# Mutating a minibinder against a Bundooravirus histone-like protein

Target, the Bundooravirus histone-like protein: MAKYITRQITQTKVEAHIVKMNEDGTMIAEPIEPIVLEGNVSADKAQQKLNQLRKGDSPATVSKVEPTTDYYRMETTKFAELGEKIEAPEKTEQAV

Starting binder: SLELNGMSPSLAHQVVKTIVSYFKKKNPDIYIDFDTAPYGDGARSELYYEPGEKLKGLSDEELKAKVLEGMKEAFKEWQENLKKKAQNQ

In silico complex, binder last:
């Protein structure tokens, strides 16, 4: 049997909106396509990154950051590949 | 009051709070505050404002118009600041 390890990957989904104001002061928010950032990223840092990515476009305001942690089981000989997605292990990962 | 369509109440509060902060910088003679509540498919913010001493000669309609223009200017400055931050990276 091949040896397996568990790899943990943390990403942050960033939702943002373009805010527009009408002549009477009312406003509308138009969502943009969410972006995904590596690691656990705070709202402030997500806003900085979003500003960089939208250079030259209509500015957008971060509305939600959603960090997630996923766990993958992979064969030790295939480190360059993303392994099989698994359920989150209780507290600690283990090697077989 | 301001209607904020397509915004959750949380986002609307954040947006209005930001615009009010820019408003205060340019309009120190208008005391302003707000609250935000769910409304329709979005939110509604109530603005509360009072003239300072230099502006107490304004009618209610003149003050309201000045606040609306100040909010529009604050919004524009906020959007320009976002663009500046993007260009400085």
């Amino acid at each position: 049997m091949a040896k397996y390890i568990t790899r943990q990957i943390t990403q942050t989904k960033v939702e943002a909106h373009i805010v527009k104001m009408n002549e009477d002061g009312t406003m509308i928010a138009e969502p943009i396509e969410p972006i995904v950032l590596e690691g656990n990223v705070s709202a402030d840092k997500a806003q900085q990154k979003l500003n960089q990515l939208r250079k030259g476009d209509s500015p957008a305001t971060v509305s939600k950051v959603e960090p997630t942690t996923d766990y993958y089981r992979m064969e030790t000989t295939k480190f360059a590949e993303l392994g099989e997605k698994i359920e989150a292990p209780e507290k600690t990962e283990q090697a077989v | 009051s301001l209607e904020l369509n397509g915004m959750s109440p949380s986002l609307a509060h954040q947006v209005v709070k930001t615009i009010v902060s820019y408003f205060k910088k340019k309009n120190p003679d208008i005391y302003i505050d707000f609250d935000t509540a769910p409304y329709g498919d979005g939110a509604r913010s109530e603005l509360y404002y009072e003239p300072g001493e230099k502006l107490k000669g304004l009618s209610d309609e003149e003050l309201k118009a000045k606040v609306l223009e100040g909010m529009k200017e604050a919004f524009k400055e906020w959007q320009e600041n976002l663009k500046k931050k993007a260009q400085n990276q």

All structures and binding changes here are computed predictions, not measurements.

## K72→N, W78→Y, Q89→T

On the binder's second helix, K72 touches target M21 and forms a salt bridge and hydrogen bond with E23, while W78 covers target V19 and T61. Terminal Q89 hydrogen-bonds to target Q52. Bottom line on these mutations: much poorer predicted binding. No reliable pose emerges. Shrinking the helix's side chains may cost too much buried surface, and the starting design remains the incumbent.

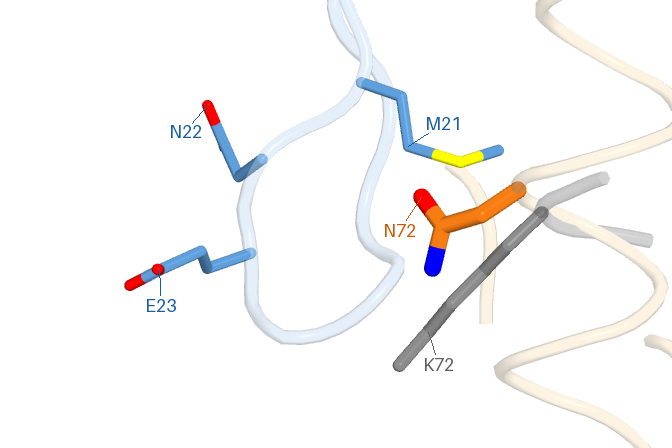
K72→N beside target M21, N22 and E23, with the old side chain gray, the new one orange and target residues blue. Throughout, dashed lines are the polar contacts of just the one model drawn; the text goes by what most predictions agree on, which may be fewer bonds.

## L2→M, L11→I, K85→M

First-strand L2 rests on target G25, first-helix L11 meets target H17 and S63, and loop residue K85 grazes target N51. What this trio does to predicted binding is leave it about as is. M2 moves to target M27, I11 keeps only S63, and binder N5 loses its backbone hydrogen bonds. New packing by binder M7 and F75 may compensate. The incumbent stays.

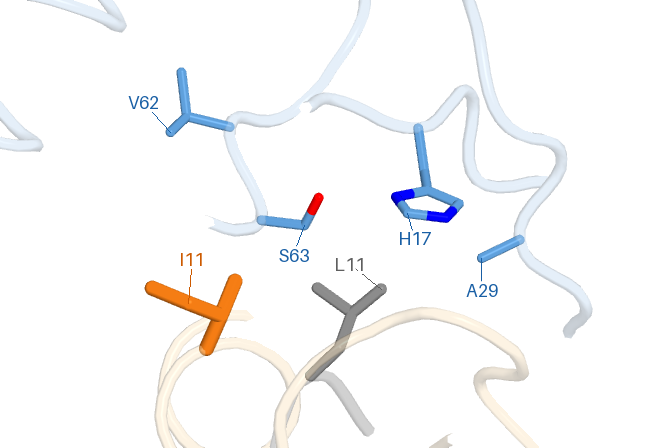
L11→I near target H17, A29, V62 and S63.

## E3→P

E3, in the first strand, pairs backbone to backbone with target M27. The modelled interface after E3→P is plausibly as stable as before, so the mutation is not kept. P3 retains the hydrogen bond and leans on target T26. Proline has no amide hydrogen, so the bond presumably uses its carbonyl.

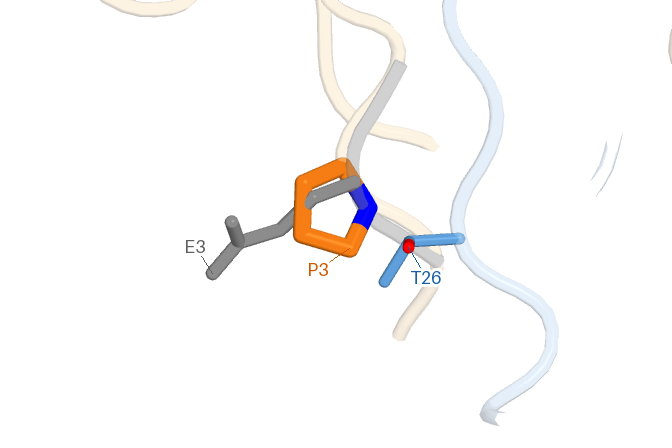
E3→P beside target T26.

## S8→T

S8 sits in a binder loop without steady target contact. The S8→T variant is predicted to bind more strongly than the incumbent and replaces it. T8 makes no steady contact either, so the contacts don't explain the gain.

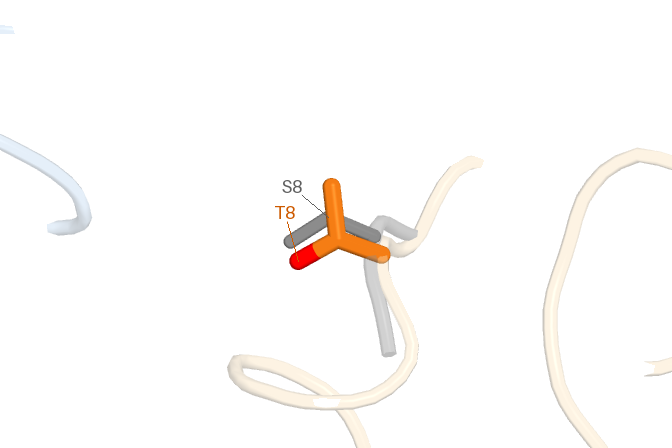
S8→T, with no target residue close enough to draw.

## V15→T, I19→V, Q89→D

First-helix V15 and I19 lie against target V19 and M27 respectively, and Q89 now touches target Q48. Carrying these mutations, the binder is impaired in predicted binding relative to the incumbent. T15 switches to M27, the valine at binder position 19 loses steady contact, and D89 only brushes the target. Smaller or more polar side chains probably cover this hydrophobic patch less well.

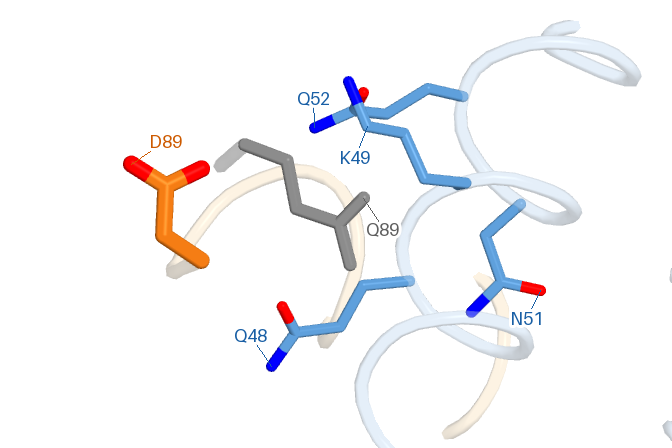
Q89→D near target Q48, K49, N51 and Q52.

## I19→L, F75→I, Q89→L

Binder I19 contacts target M27, second-helix F75 spans target V19, K20 and M21, and Q89 meets target Q48. Introduced together, these mutations are a large setback for predicted binding. The model finds no convincing pose. Losing the broad aromatic ring is a reasonable suspect, though nothing isolates it.

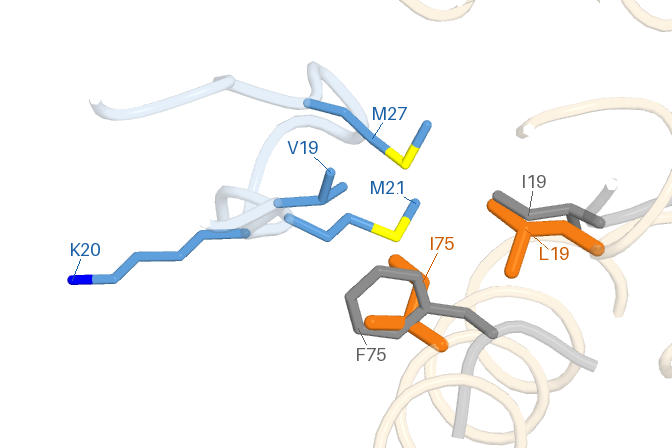
F75→I and I19→L around target V19, K20, M21 and M27.

## E3→R, Q79→R, L82→Q

In the incumbent, E3 touches target T26 as well as bonding to M27, while second-helix Q79 and L82 press on target P59. Bottom line on this set: poorer predicted binding. R3 keeps the backbone bond but leaves T26, and R79 only skims P59. Q82 stays on P59 and adds a hydrogen bond to target T61, apparently too little to offset the lost packing.

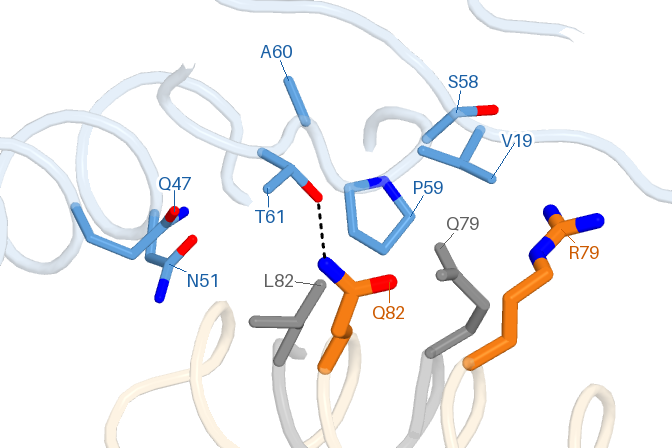
L82→Q and Q79→R near target residues including S58, P59 and T61.

## L2→F

Binder L2 sits over target G25. What L2→F does to binding, in the prediction, is weaken it. F2 moves onto target T26 and M27, binder N5 loses its backbone bonds, and binder L11 leaves target H17. The ring may distort the strand pairing, although the L2→M candidate suffers similar losses without a net penalty, so they cannot be the whole explanation.

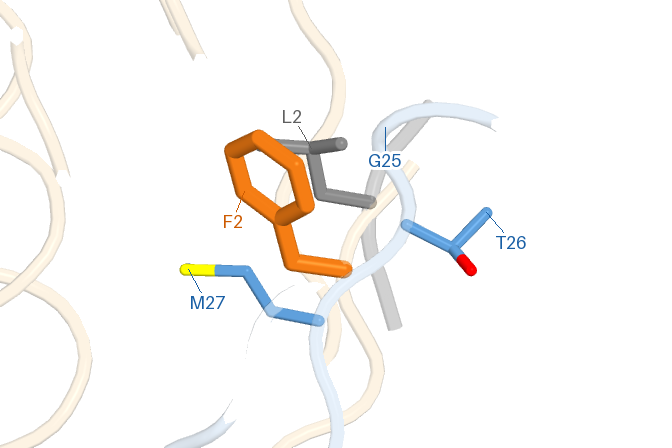
L2→F near target G25, T26 and M27, with the old binder overlaid on the new pose.

## Y22→F

First-helix Y22 has no lasting contact with the target. The computed interface after Y22→F is plausibly as stable as before. F22 also stays clear of the target, suggesting the hydroxyl matters little for binding. The incumbent keeps its tyrosine.

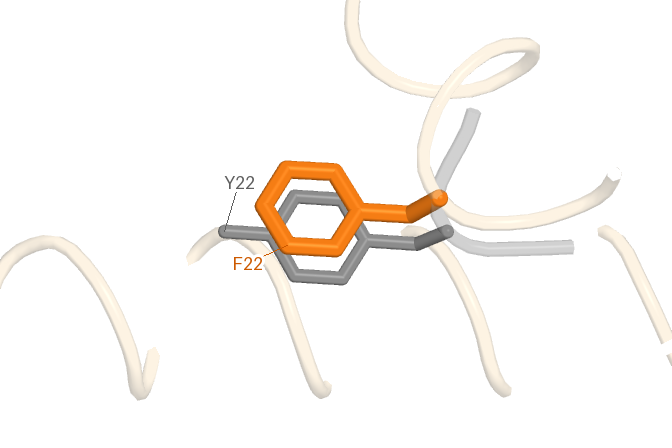
Y22→F, with no target residue within drawing range.

## E3→R, M7→L, Q14→L

Binder E3 contacts target T26 and M27, loop residue M7 lies across target M27, I28 and A29, and first-helix Q14 just reaches target V62. This variant is expected to bind less strongly than the incumbent. R3 again leaves T26, L7 meets only target H17 and A29, and L14 has no steady partner. Binder N5 also loses its bond to M27. Branched leucine may follow the target strand less well than flexible methionine.

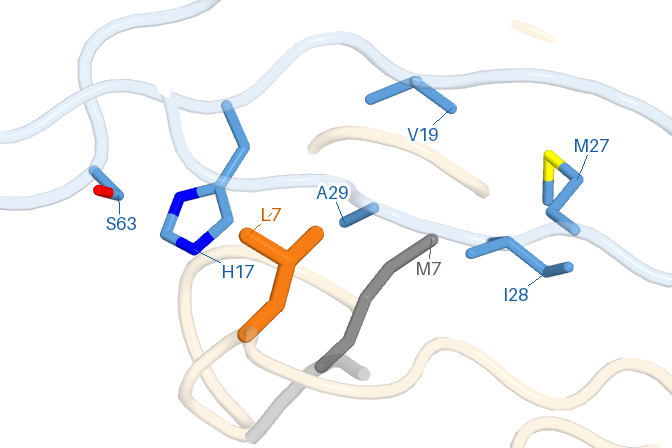
M7→L among target residues including H17, M27, I28 and A29.

## E3→W, Q79→L, K83→Y

Binder E3 sits at target T26 and M27, while second-helix Q79 and K83 touch target P59. Carrying these mutations, the binder is severely impaired in predicted binding. L79 and Y83 still reach P59, but W3 loses T26, binder L2 leaves target G25, and binder N5's backbone bonds disappear. That hints at trouble in the strand, without clearing the helix mutations.

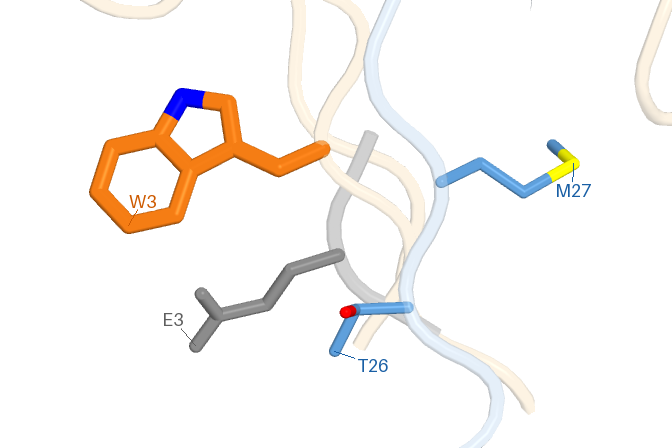
W3 replacing E3 beside target T26 and M27.

## E3→R, L4→R, L68→Q

First-strand E3 and L4 both engage target M27, and second-helix L68 brushes the target's E23–G25 turn. Introduced into this binder, the trio is a setback for predicted binding. The pose shifts, both arginines lose M27, and binder N5 comes unpaired, although Q68 hydrogen-bonds to target E23's backbone. A charge at position 4 probably suits the nonpolar methionine poorly.

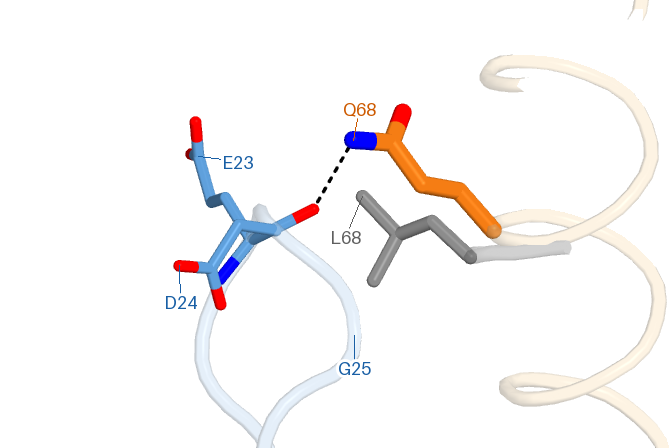
L68→Q near target E23, D24 and G25, with the old binder overlaid on the new pose.

## E3→I, D35→E, K85→G

Binder E3 contacts target T26 and M27, second-strand D35 has no steady partner, and K85 skims target N51. Bottom line on these mutations: improved predicted binding, and a new incumbent. I3 keeps both contacts, while E35 and G85 contribute little directly. Elsewhere, binder Q14 bonds to target V62's backbone and binder A86 reaches target K55. Isoleucine's preference for strands may help, but the credit belongs to the set.

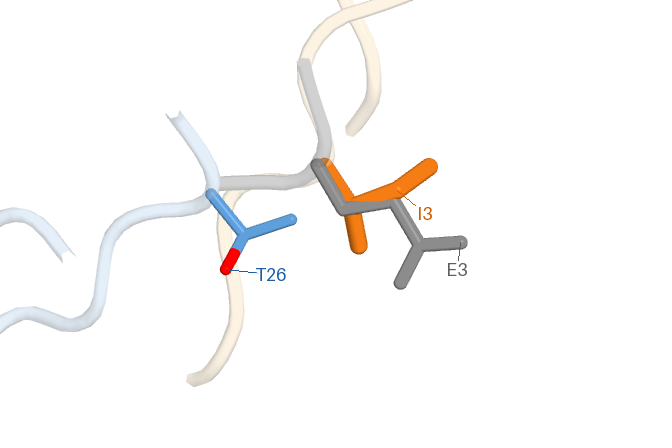
E3→I beside target T26.

## N5→K, E73→S, A74→G

First-strand N5 pairs with the backbone of target M27 and A29, while second-helix E73 and A74 lack steady target contacts. What this combination does to predicted binding is strengthen it, so it becomes the incumbent. K5 preserves the pairing and takes over contact with target I28 from binder M7. Lysine's long aliphatic stem plausibly suits I28, though S73 and G74 could matter indirectly.

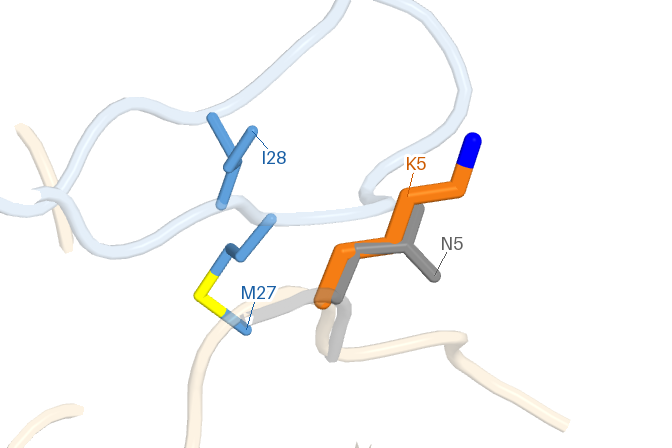
N5→K beside target M27 and I28.

## G6→A, Q14→E, Q79→L

Binder loop residue G6 grazes target H17 and A29, Q14 bonds to target V62's backbone, and Q79 rests on target P59. The modelled interface after these mutations is plausibly far less stable. A6 gains contacts with target H17 and P31, and L79 keeps P59, but E14 loses its bond and the binder strand's packing on target G25, T26 and I28 goes. Glutamate cannot donate a hydrogen bond as glutamine does, and alanine may strain the loop.

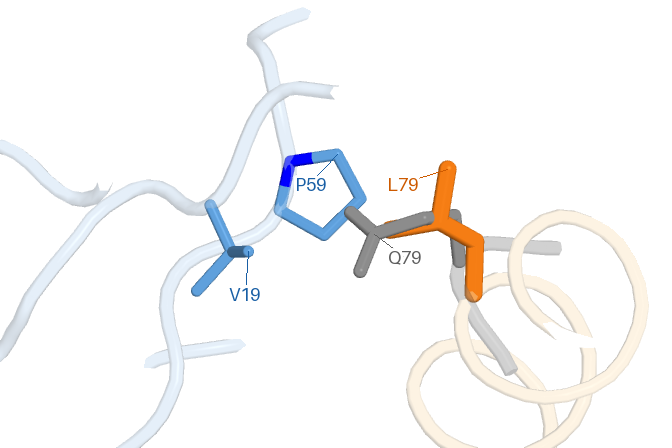
Q79→L near target V19 and P59.

## L4→Y, G6→R, M7→W

Binder L4 touches target M27, G6 lies near target H17 and A29, and M7 bridges target M27 and A29. This variant is predicted to bind far less strongly than the incumbent. The pose moves: Y4 keeps M27, but W7 relocates to target H17, V19 and S63, and binder I3 comes unpaired. The combined bulk probably pushes the strand out of place.

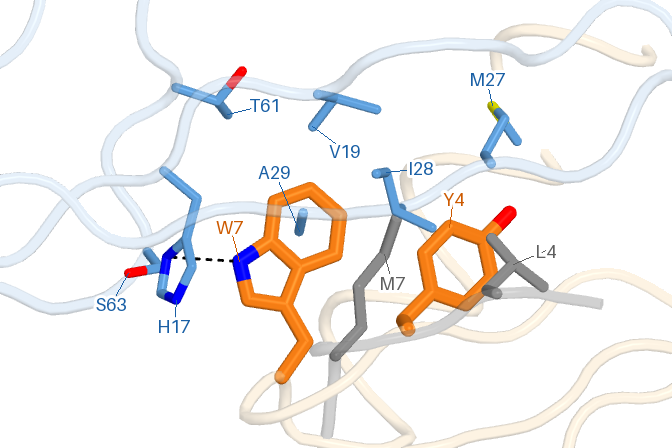
M7→W and L4→Y among target residues including H17, V19, M27 and S63.

## K5→Y, L11→Q, K83→I

Binder K5 pairs with target M27 and A29 and covers I28, L11 meets target H17 and S63, and K83 touches target P59. Carrying these mutations, the binder is greatly impaired in computed binding. In a shifted pose, Y5 loses the pairing and I28, Q11 bonds to S63's backbone, and I83 keeps P59. The new polar contact seems a poor trade for the disrupted strand.

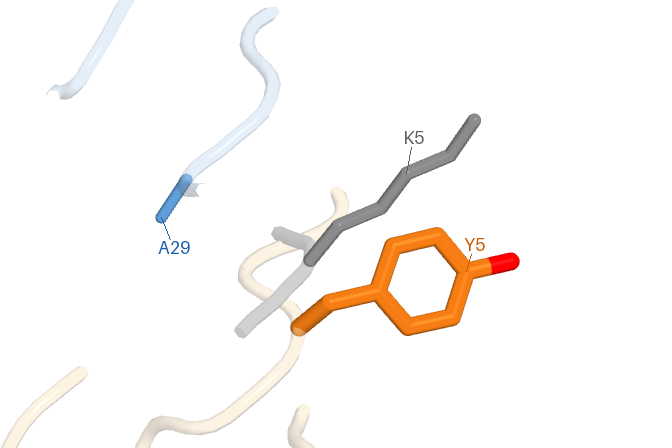
K5→Y near target A29, with the old binder overlaid on the new pose.

## K72→L, F75→Y, Q87→R

Binder K72 touches target M21 and forms its salt bridge with E23, F75 covers target V19 through M21, and loop residue Q87 has no steady partner. Introduced together, these mutations are roughly neutral for predicted binding and are not kept. L72 retains the packing without the polar bonds, while Y75 keeps its footprint and adds a hydrogen bond to V19's backbone. Either the salt bridge is dispensable or that gain offsets it.

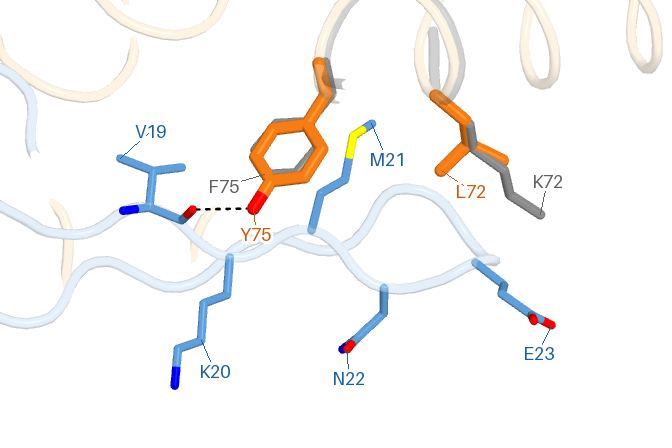
F75→Y and K72→L along target V19 through E23.

## What the predictions favor

The best design carries E3→I, N5→K, S8→T, D35→E, E73→S, A74→G and K85→G. It has a confidently modelled interface and is predicted to bind far better than the start.

Final binder: SLILKGMTPSLAHQVVKTIVSYFKKKNPDIYIDFETAPYGDGARSELYYEPGEKLKGLSDEELKAKVLEGMKSGFKEWQENLKKGAQNQ

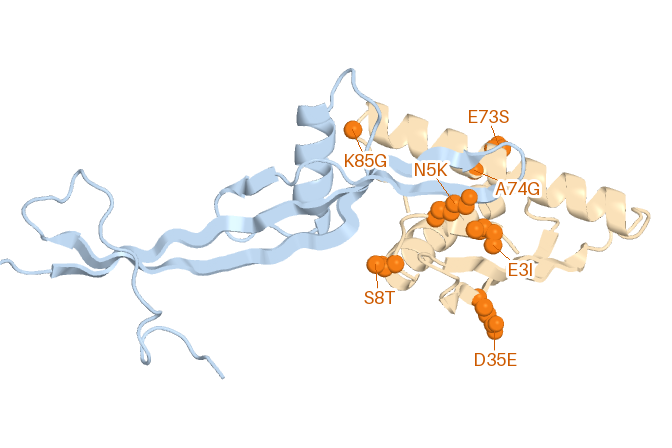
The final complex, with the target pale blue, the binder pale orange and side chains that differ from the start as orange spheres.

The predictions favor a binder strand paired with the backbone of target M27 and A29. That means leucine at binder positions 2 and 4, a side chain at 3 that reaches target T26, such as isoleucine, and lysine at 5 over target I28, followed by G6 and M7. Every candidate placing an aromatic in this stretch, or arginine at 3, fares worse, though most carry other mutations too.

On the binder's helices, they favor nonpolar L11, V15 and I19 against target H17, V19 and M27, with Q14 bonding to the backbone of target V62. Target V19 through M21 appear to want aromatic cover from binder F75 or Y75, alongside W78. Position 72 seems to need a side chain that reaches target M21 and E23, charged or not, while binder Q79, L82 and K83 surround target P59. Avoid trading this packing or the strand pairing for an isolated new hydrogen bond.